# A minibinder against a UBP-type domain, side chain by side chain

A tryptophan in a surface loop was the landmark of our site on the target, a UBP-type domain-containing protein. Facing it was a helical minibinder of 79 residues. Every structure and binding effect here was predicted by computation, not measured in a laboratory.

The target: MIRAPRILPTDPAILLMEGGPATIQPQHSHRPGMYDDPGAITQGTSQIEVIDLNVPPSGSGCVDCEATNKWWFHLRRCAKCGHIGCCDSSPSQHASKHVMSTGHPVVRSFEPGEDWFFDYRTEETFLGPPLQPPLHHPVSQPVPGPKGRVPRDWEAHLHL

The starting binder: MSKEERIIELIEKLLKKELLFPEHDKDMKELVKVMKEYKKENPEAFAKFIEKQIALLDKLEPPKQVEYIKILAREVLKE

That tryptophan was W116. The binder's loop from L19 to H24 ran past it toward target R76 and D88, while the binder's fourth helix stretched from target E114 to the target's tail, W154 to L160. Each mutant was made from, and compared with, the best design so far, which I will call the incumbent.

## The binder's loops

We scored E23→R, and the predicted verdict was detrimental. Binder E23 had formed a salt bridge with target R76, rested against C87 and hydrogen-bonded to the backbone of D88 and S89. The mutant could not be placed reliably. Presumably, setting one arginine against another turned attraction into repulsion.

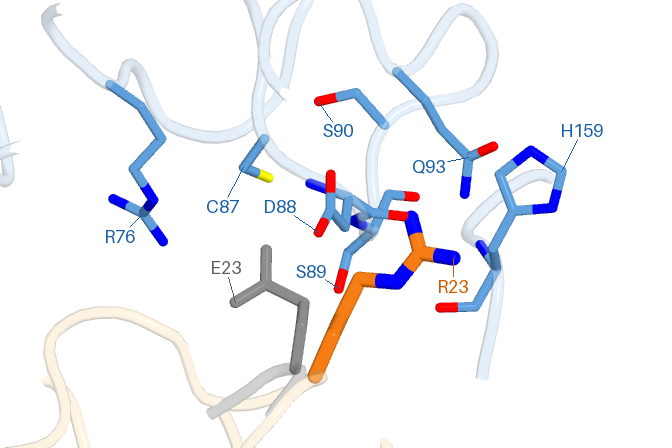
E23→R near target R76, D88 and S89, with the old side chain gray, the new one orange and target residues blue. Throughout, dashed lines are the polar contacts of just the one model drawn; the text goes by what most predictions agree on, which may be fewer bonds.

The model's output for F21→N/E79→Q was improved binding. Binder F21 had leaned on target R76, W116 and F118; the smaller asparagine kept W116 and hydrogen-bonded to T125. Binder Q79 grazed target L160, and a shift in pose settled binder L20 against target W116, T125 and L127. Neither mutation could be credited alone, and both entered the new incumbent.

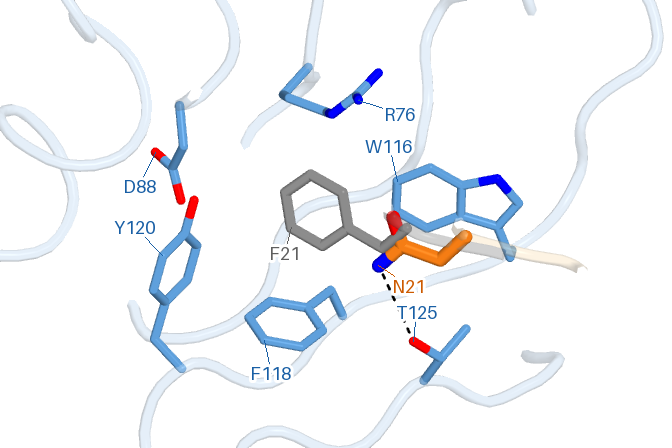
F21→N among target R76, W116, F118 and T125.

With P63→S, the binder was predicted to rank far above the incumbent, and replaced it. Neither residue made steady contact with the target. The pose shifted, restoring binder E23's packing against target S89 and binder Y68's against target F73. Removing a rigid proline may have relaxed the entry into the fourth helix, though no direct contact explained the gain.

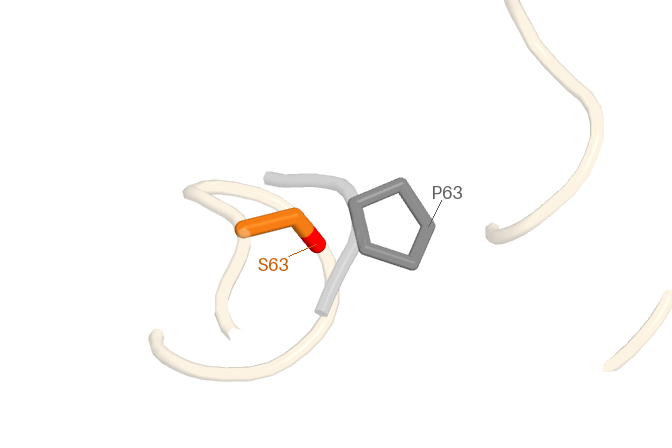
P63→S, with no target residue near enough to draw.

## Along the fourth helix

Computed binding for D25→W/I71→W was much weaker. Binder I71 had nestled against target F73, W154 and E155, whereas binder D25 had no regular partner. No trustworthy pose emerged. Tryptophan may have overfilled the space at 71, but either mutation could have done the damage.

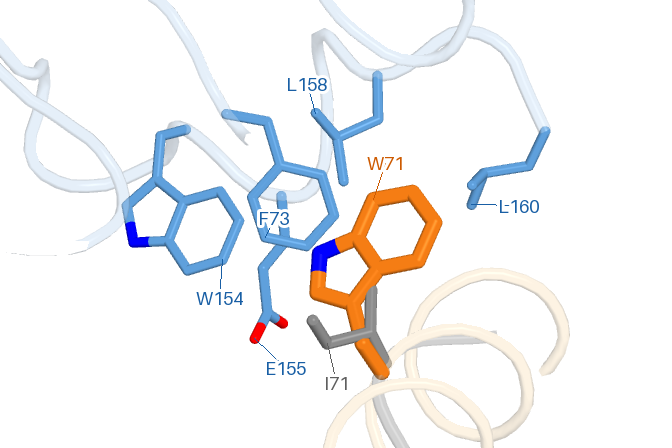
I71→W beside target F73, W154 and E155.

For E75→A, the predicted verdict was strongly detrimental. Binder E75 had lain against target E155, A156 and L160, despite sharing E155's charge. Alanine held none of these, and the binder took a different pose. Reaching the target's tail apparently mattered more than relieving that repulsion.

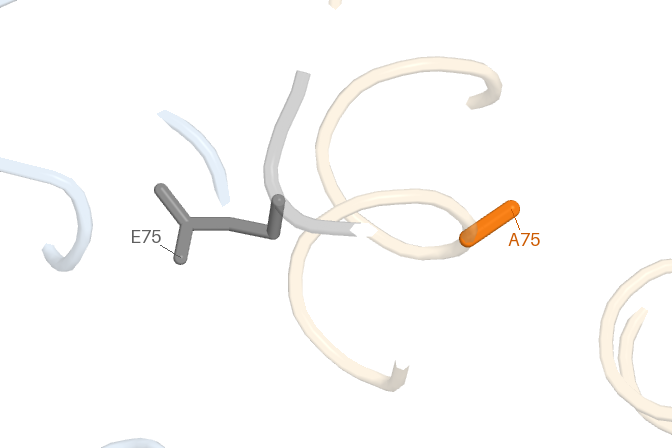
E75→A, with the old binder laid onto the new pose.

The model returned essentially unaltered binding for L72→Y. Like leucine, tyrosine touched target L160, and it added a hydrogen bond to target S89 in a different pose. That bond brought no evident net benefit, so the incumbent kept leucine.

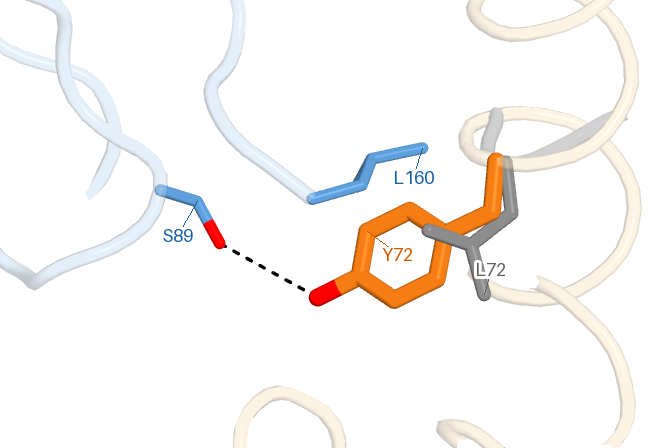
L72→Y with target S89 and L160.

With K64→E/I71→V, the binder likely ranked far below the incumbent. Binder K64 had lain along target H74, E111 and E114; glutamate merely brushed target L8. Valine, one carbon smaller than isoleucine, lost hold of target F73, W154 and E155. Charge repulsion and lost packing were both plausible causes, and this mutant could not separate them.

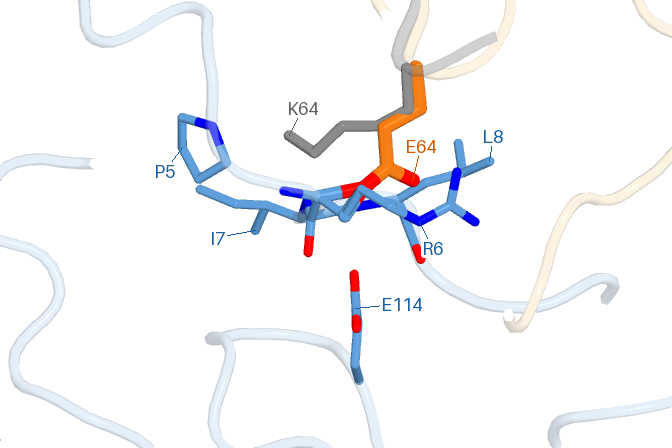
K64→E with target L8 and E114.

## In and beside the binding loop

For D25→L, we computed much weaker binding. The aspartate had made no lasting target contact, and the mutant had no dependable pose, so contacts offered no explanation. Perhaps aspartate shaped the turn into the binder's second helix. The result also meant that I71→W need not have caused the earlier double mutant's loss.

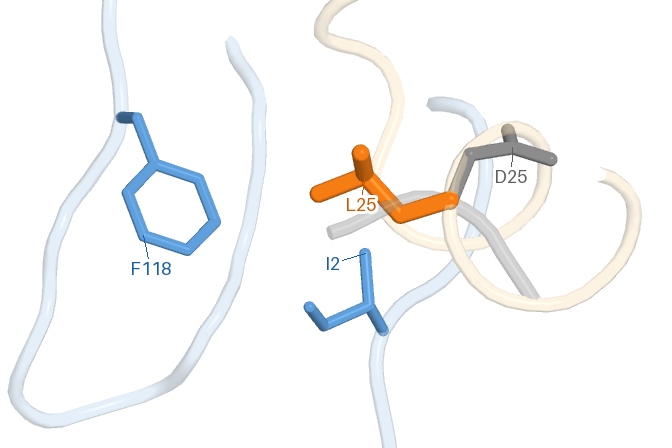
D25→L near target I2 and F118.

We scored L19→M, and it was predicted to be inconsequential. Leucine had touched target P5 and L127; flexible methionine also reached W116, T125 and F126. Elsewhere, binder E23 lost its hydrogen bond to the backbone of target D88, and binder Y68 changed partners. Gains and losses may have cancelled, and the incumbent stood.

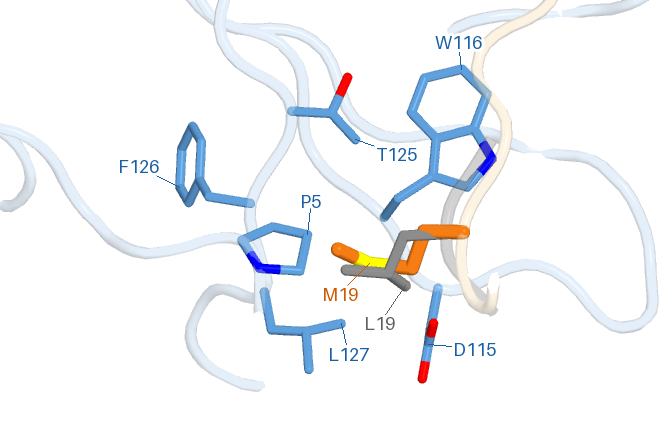
L19→M among target P5, W116, T125, F126 and L127.

Modelled binding for L20→W was about unchanged. Both residues made a backbone hydrogen bond with target W116, an interaction that asks little of the side chain. The large ring found no steady partner of its own, and leucine stayed.

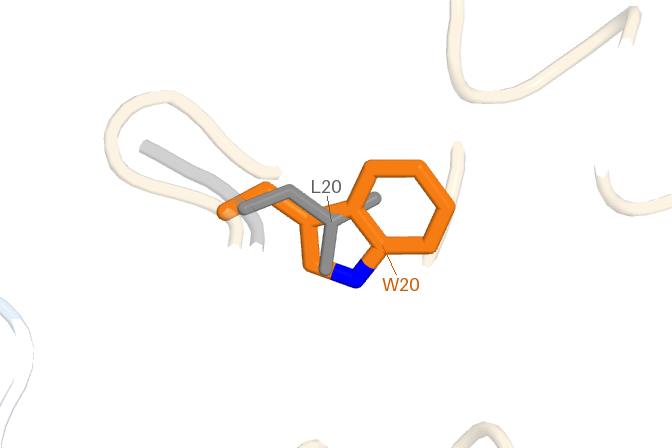
L20→W, with no target residue within drawing distance.

K26→A placed the binder below the incumbent in the predictions. Neither side chain, on the binder's second helix, engaged the target consistently. Yet the pose moved, and target S89 lost its packing with binder E23 and its hydrogen bond with binder Y68. The cost was presumably indirect.

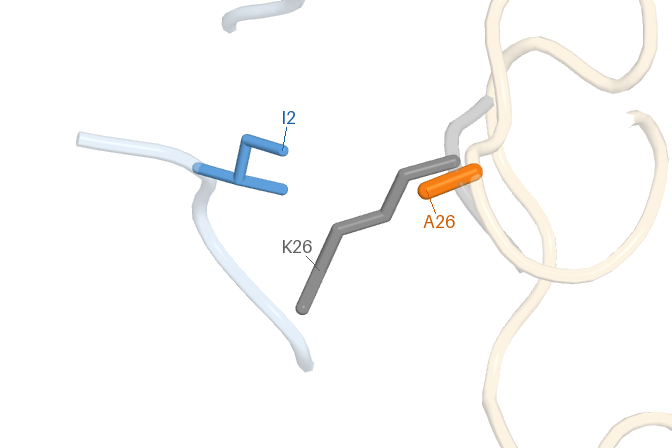
K26→A near target I2.

## The target's tail and the patch around its D88

For E75→R, computed binding was tighter, and this mutant became the incumbent. Glutamate had sat close to the like-charged target E155. Arginine kept the packing against target A156 and L160 and hydrogen-bonded to the backbone of A156 and L158. The end of a helix exposes carbonyl oxygens, which probably suited a long, positive hydrogen-bond donor.

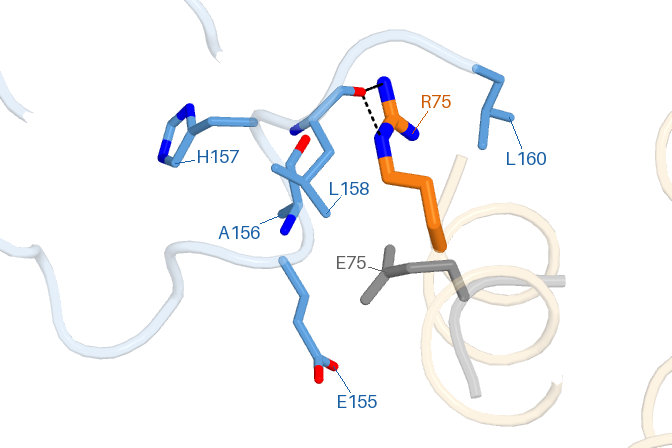
E75→R against target E155, A156, L158 and L160.

The predicted verdict on H24→K/I71→T was strongly detrimental. Binder H24 had hydrogen-bonded to target D88 and rested on F118; lysine made a salt bridge with D88 and touched F118 and Y120. At binder position 71, threonine met target F73 where isoleucine had met E155. A new salt bridge was evidently no guarantee, and the blame could not be divided.

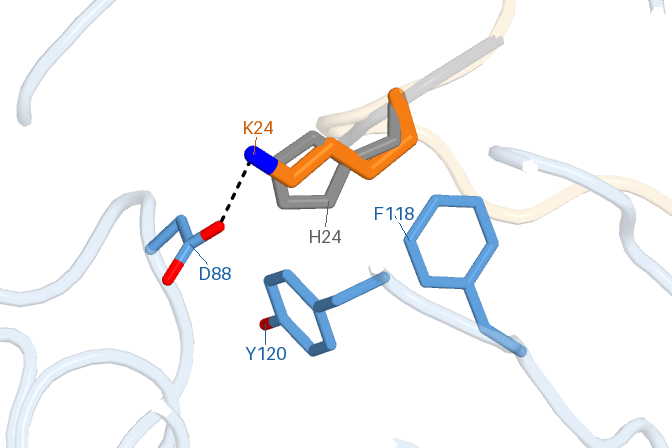
H24→K with target D88, F118 and Y120.

The model reported impaired binding for R75→D. Aspartate touched target E155 and L160, but arginine's hydrogen bonds to the backbone of A156 and L158 were gone. A short carboxylate cannot donate such bonds, and returning negative charge to this spot probably added to the cost.

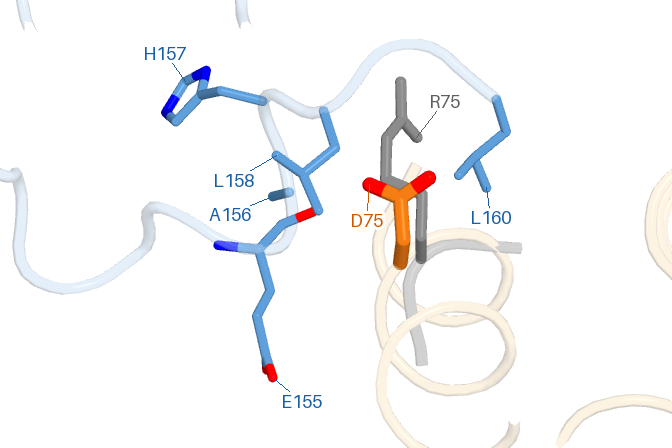
R75→D beside target E155, A156, L158 and L160.

With H24→L, the binder was expected to rank far below the incumbent. Leucine lay against target F118 and Y120 but could not replace histidine's hydrogen bond to D88. Binder E23 also lost its bond to that residue's backbone. Taken with the lysine mutant, this suggested a preference for histidine's combination of a flat ring and a directional polar contact.

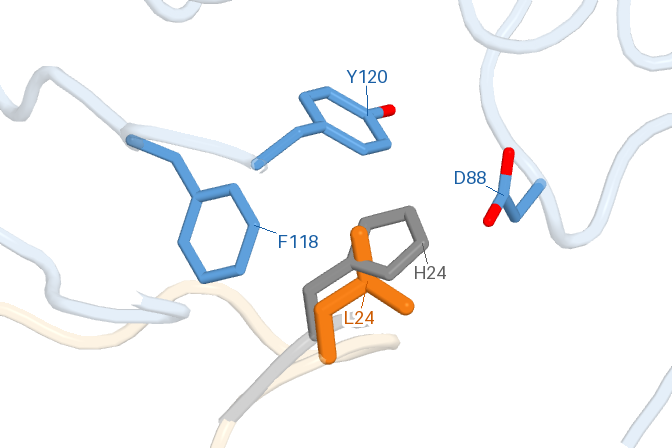
H24→L with target D88, F118 and Y120.

## Around target W116 and S89

Computed binding for L19→Q/L72→Y was tighter, giving us a new incumbent. Binder L19 had by then no steady partner; glutamine rested on target W116 and hydrogen-bonded to the backbone of G113 and D115. Binder L72 had only skimmed target L160, whereas tyrosine packed against it and bonded to S89. Since L72→Y alone had been neutral, glutamine was the likelier contributor, although that comparison came from an earlier incumbent.

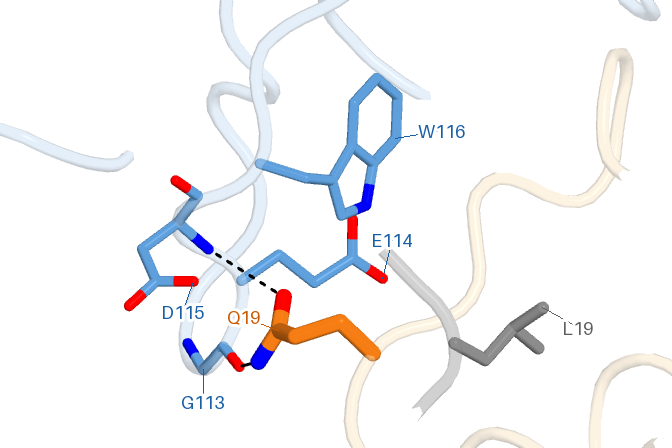
L19→Q alongside target G113, E114, D115 and W116.

## The binder's helices, behind and at the interface

We scored I8→E/L56→F, and the predicted effect was inconsequential. These positions, on the binder's first and third helices, had no sustained target contact before or after. The pose shifted without evident benefit, and neither mutation was kept.

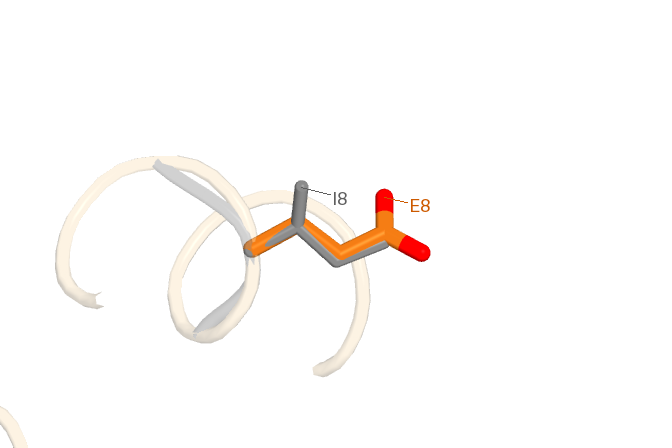
I8→E, with the old binder laid onto the new pose.

The model's output for Y72→S/V76→F was impaired binding. Serine lost tyrosine's hydrogen bond to target S89 and its contact with L160, probably because its hydroxyl lacked the reach. Binder F76 pressed against target L160, which valine had only grazed. That added contact did not rescue the pair, though neither mutation was isolated.

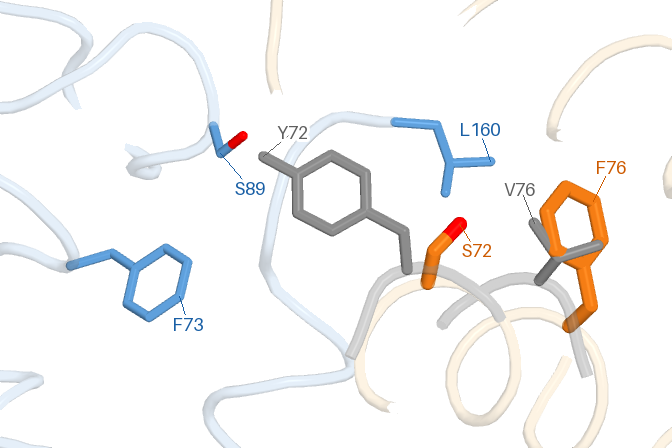
Y72→S/V76→F with target F73, S89 and L160.

With R74→E/R75→Y, the binder likely ranked below the incumbent. Binder R74's salt bridge to target E155 vanished. Tyrosine at 75 lay against target E155 and L160 without arginine's backbone hydrogen bonds, and binder Q19 lost its bonds to target G113 and D115. Stripping positive charge from beside the target's tail was a plausible cause, with each mutation's share unknown.

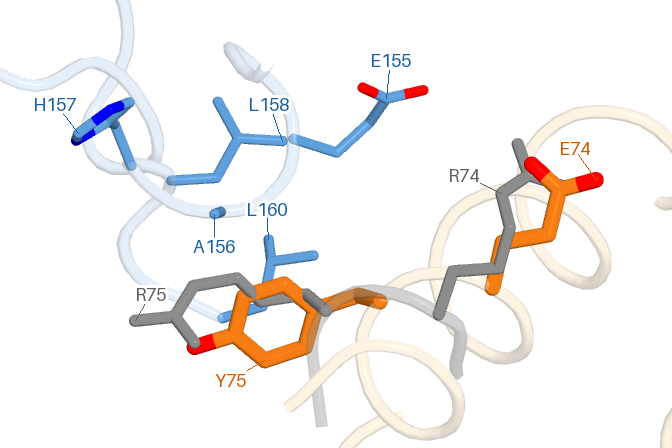
R74→E/R75→Y facing target E155, A156, L158 and L160.

## The whole interface

The best design overall carried L19→Q/F21→N/P63→S/L72→Y/E75→R/E79→Q. It was predicted to bind far better than the start, with a confidently modelled interface.

Its sequence: MSKEERIIELIEKLLKKEQLNPEHDKDMKELVKVMKEYKKENPEAFAKFIEKQIALLDKLEPSKQVEYIKIYARRVLKQ

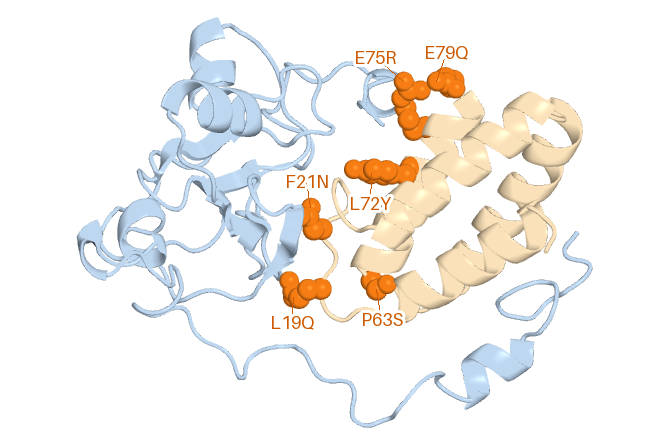
The final complex, with the target pale blue, the binder pale orange and side chains that differ from the start as orange spheres.

So what did this target want? In the binder's loop, the predictions favored glutamate at 23 against target R76 and histidine at 24 against target D88 and F118. They also favored amides at binder positions 19 and 21, hydrogen-bonding around target W116, although each arrived with a second mutation. Binder position 20 bonded through its backbone and tolerated more bulk.

On the fourth helix, the favored design had lysine at 64 near target E114, tyrosine at 68 against target H74, and isoleucine at 71 on target F73 and W154. Leucine or tyrosine served at 72, beside target L160. Arginine at 74 paired with target E155, and arginine at 75, supported by single mutations, gripped the backbone of the target's tail.

The predictions argued against reversing the charge of binder E23, replacing binder H24, or putting a short side chain at 75. Less conclusively, since the evidence came from double mutants, they disfavored acids at 64 and 74 and substitutes for isoleucine at 71. They also favored aspartate at 25, lysine at 26 and serine over proline at 63, all binder positions that mattered without any steady contact with the target.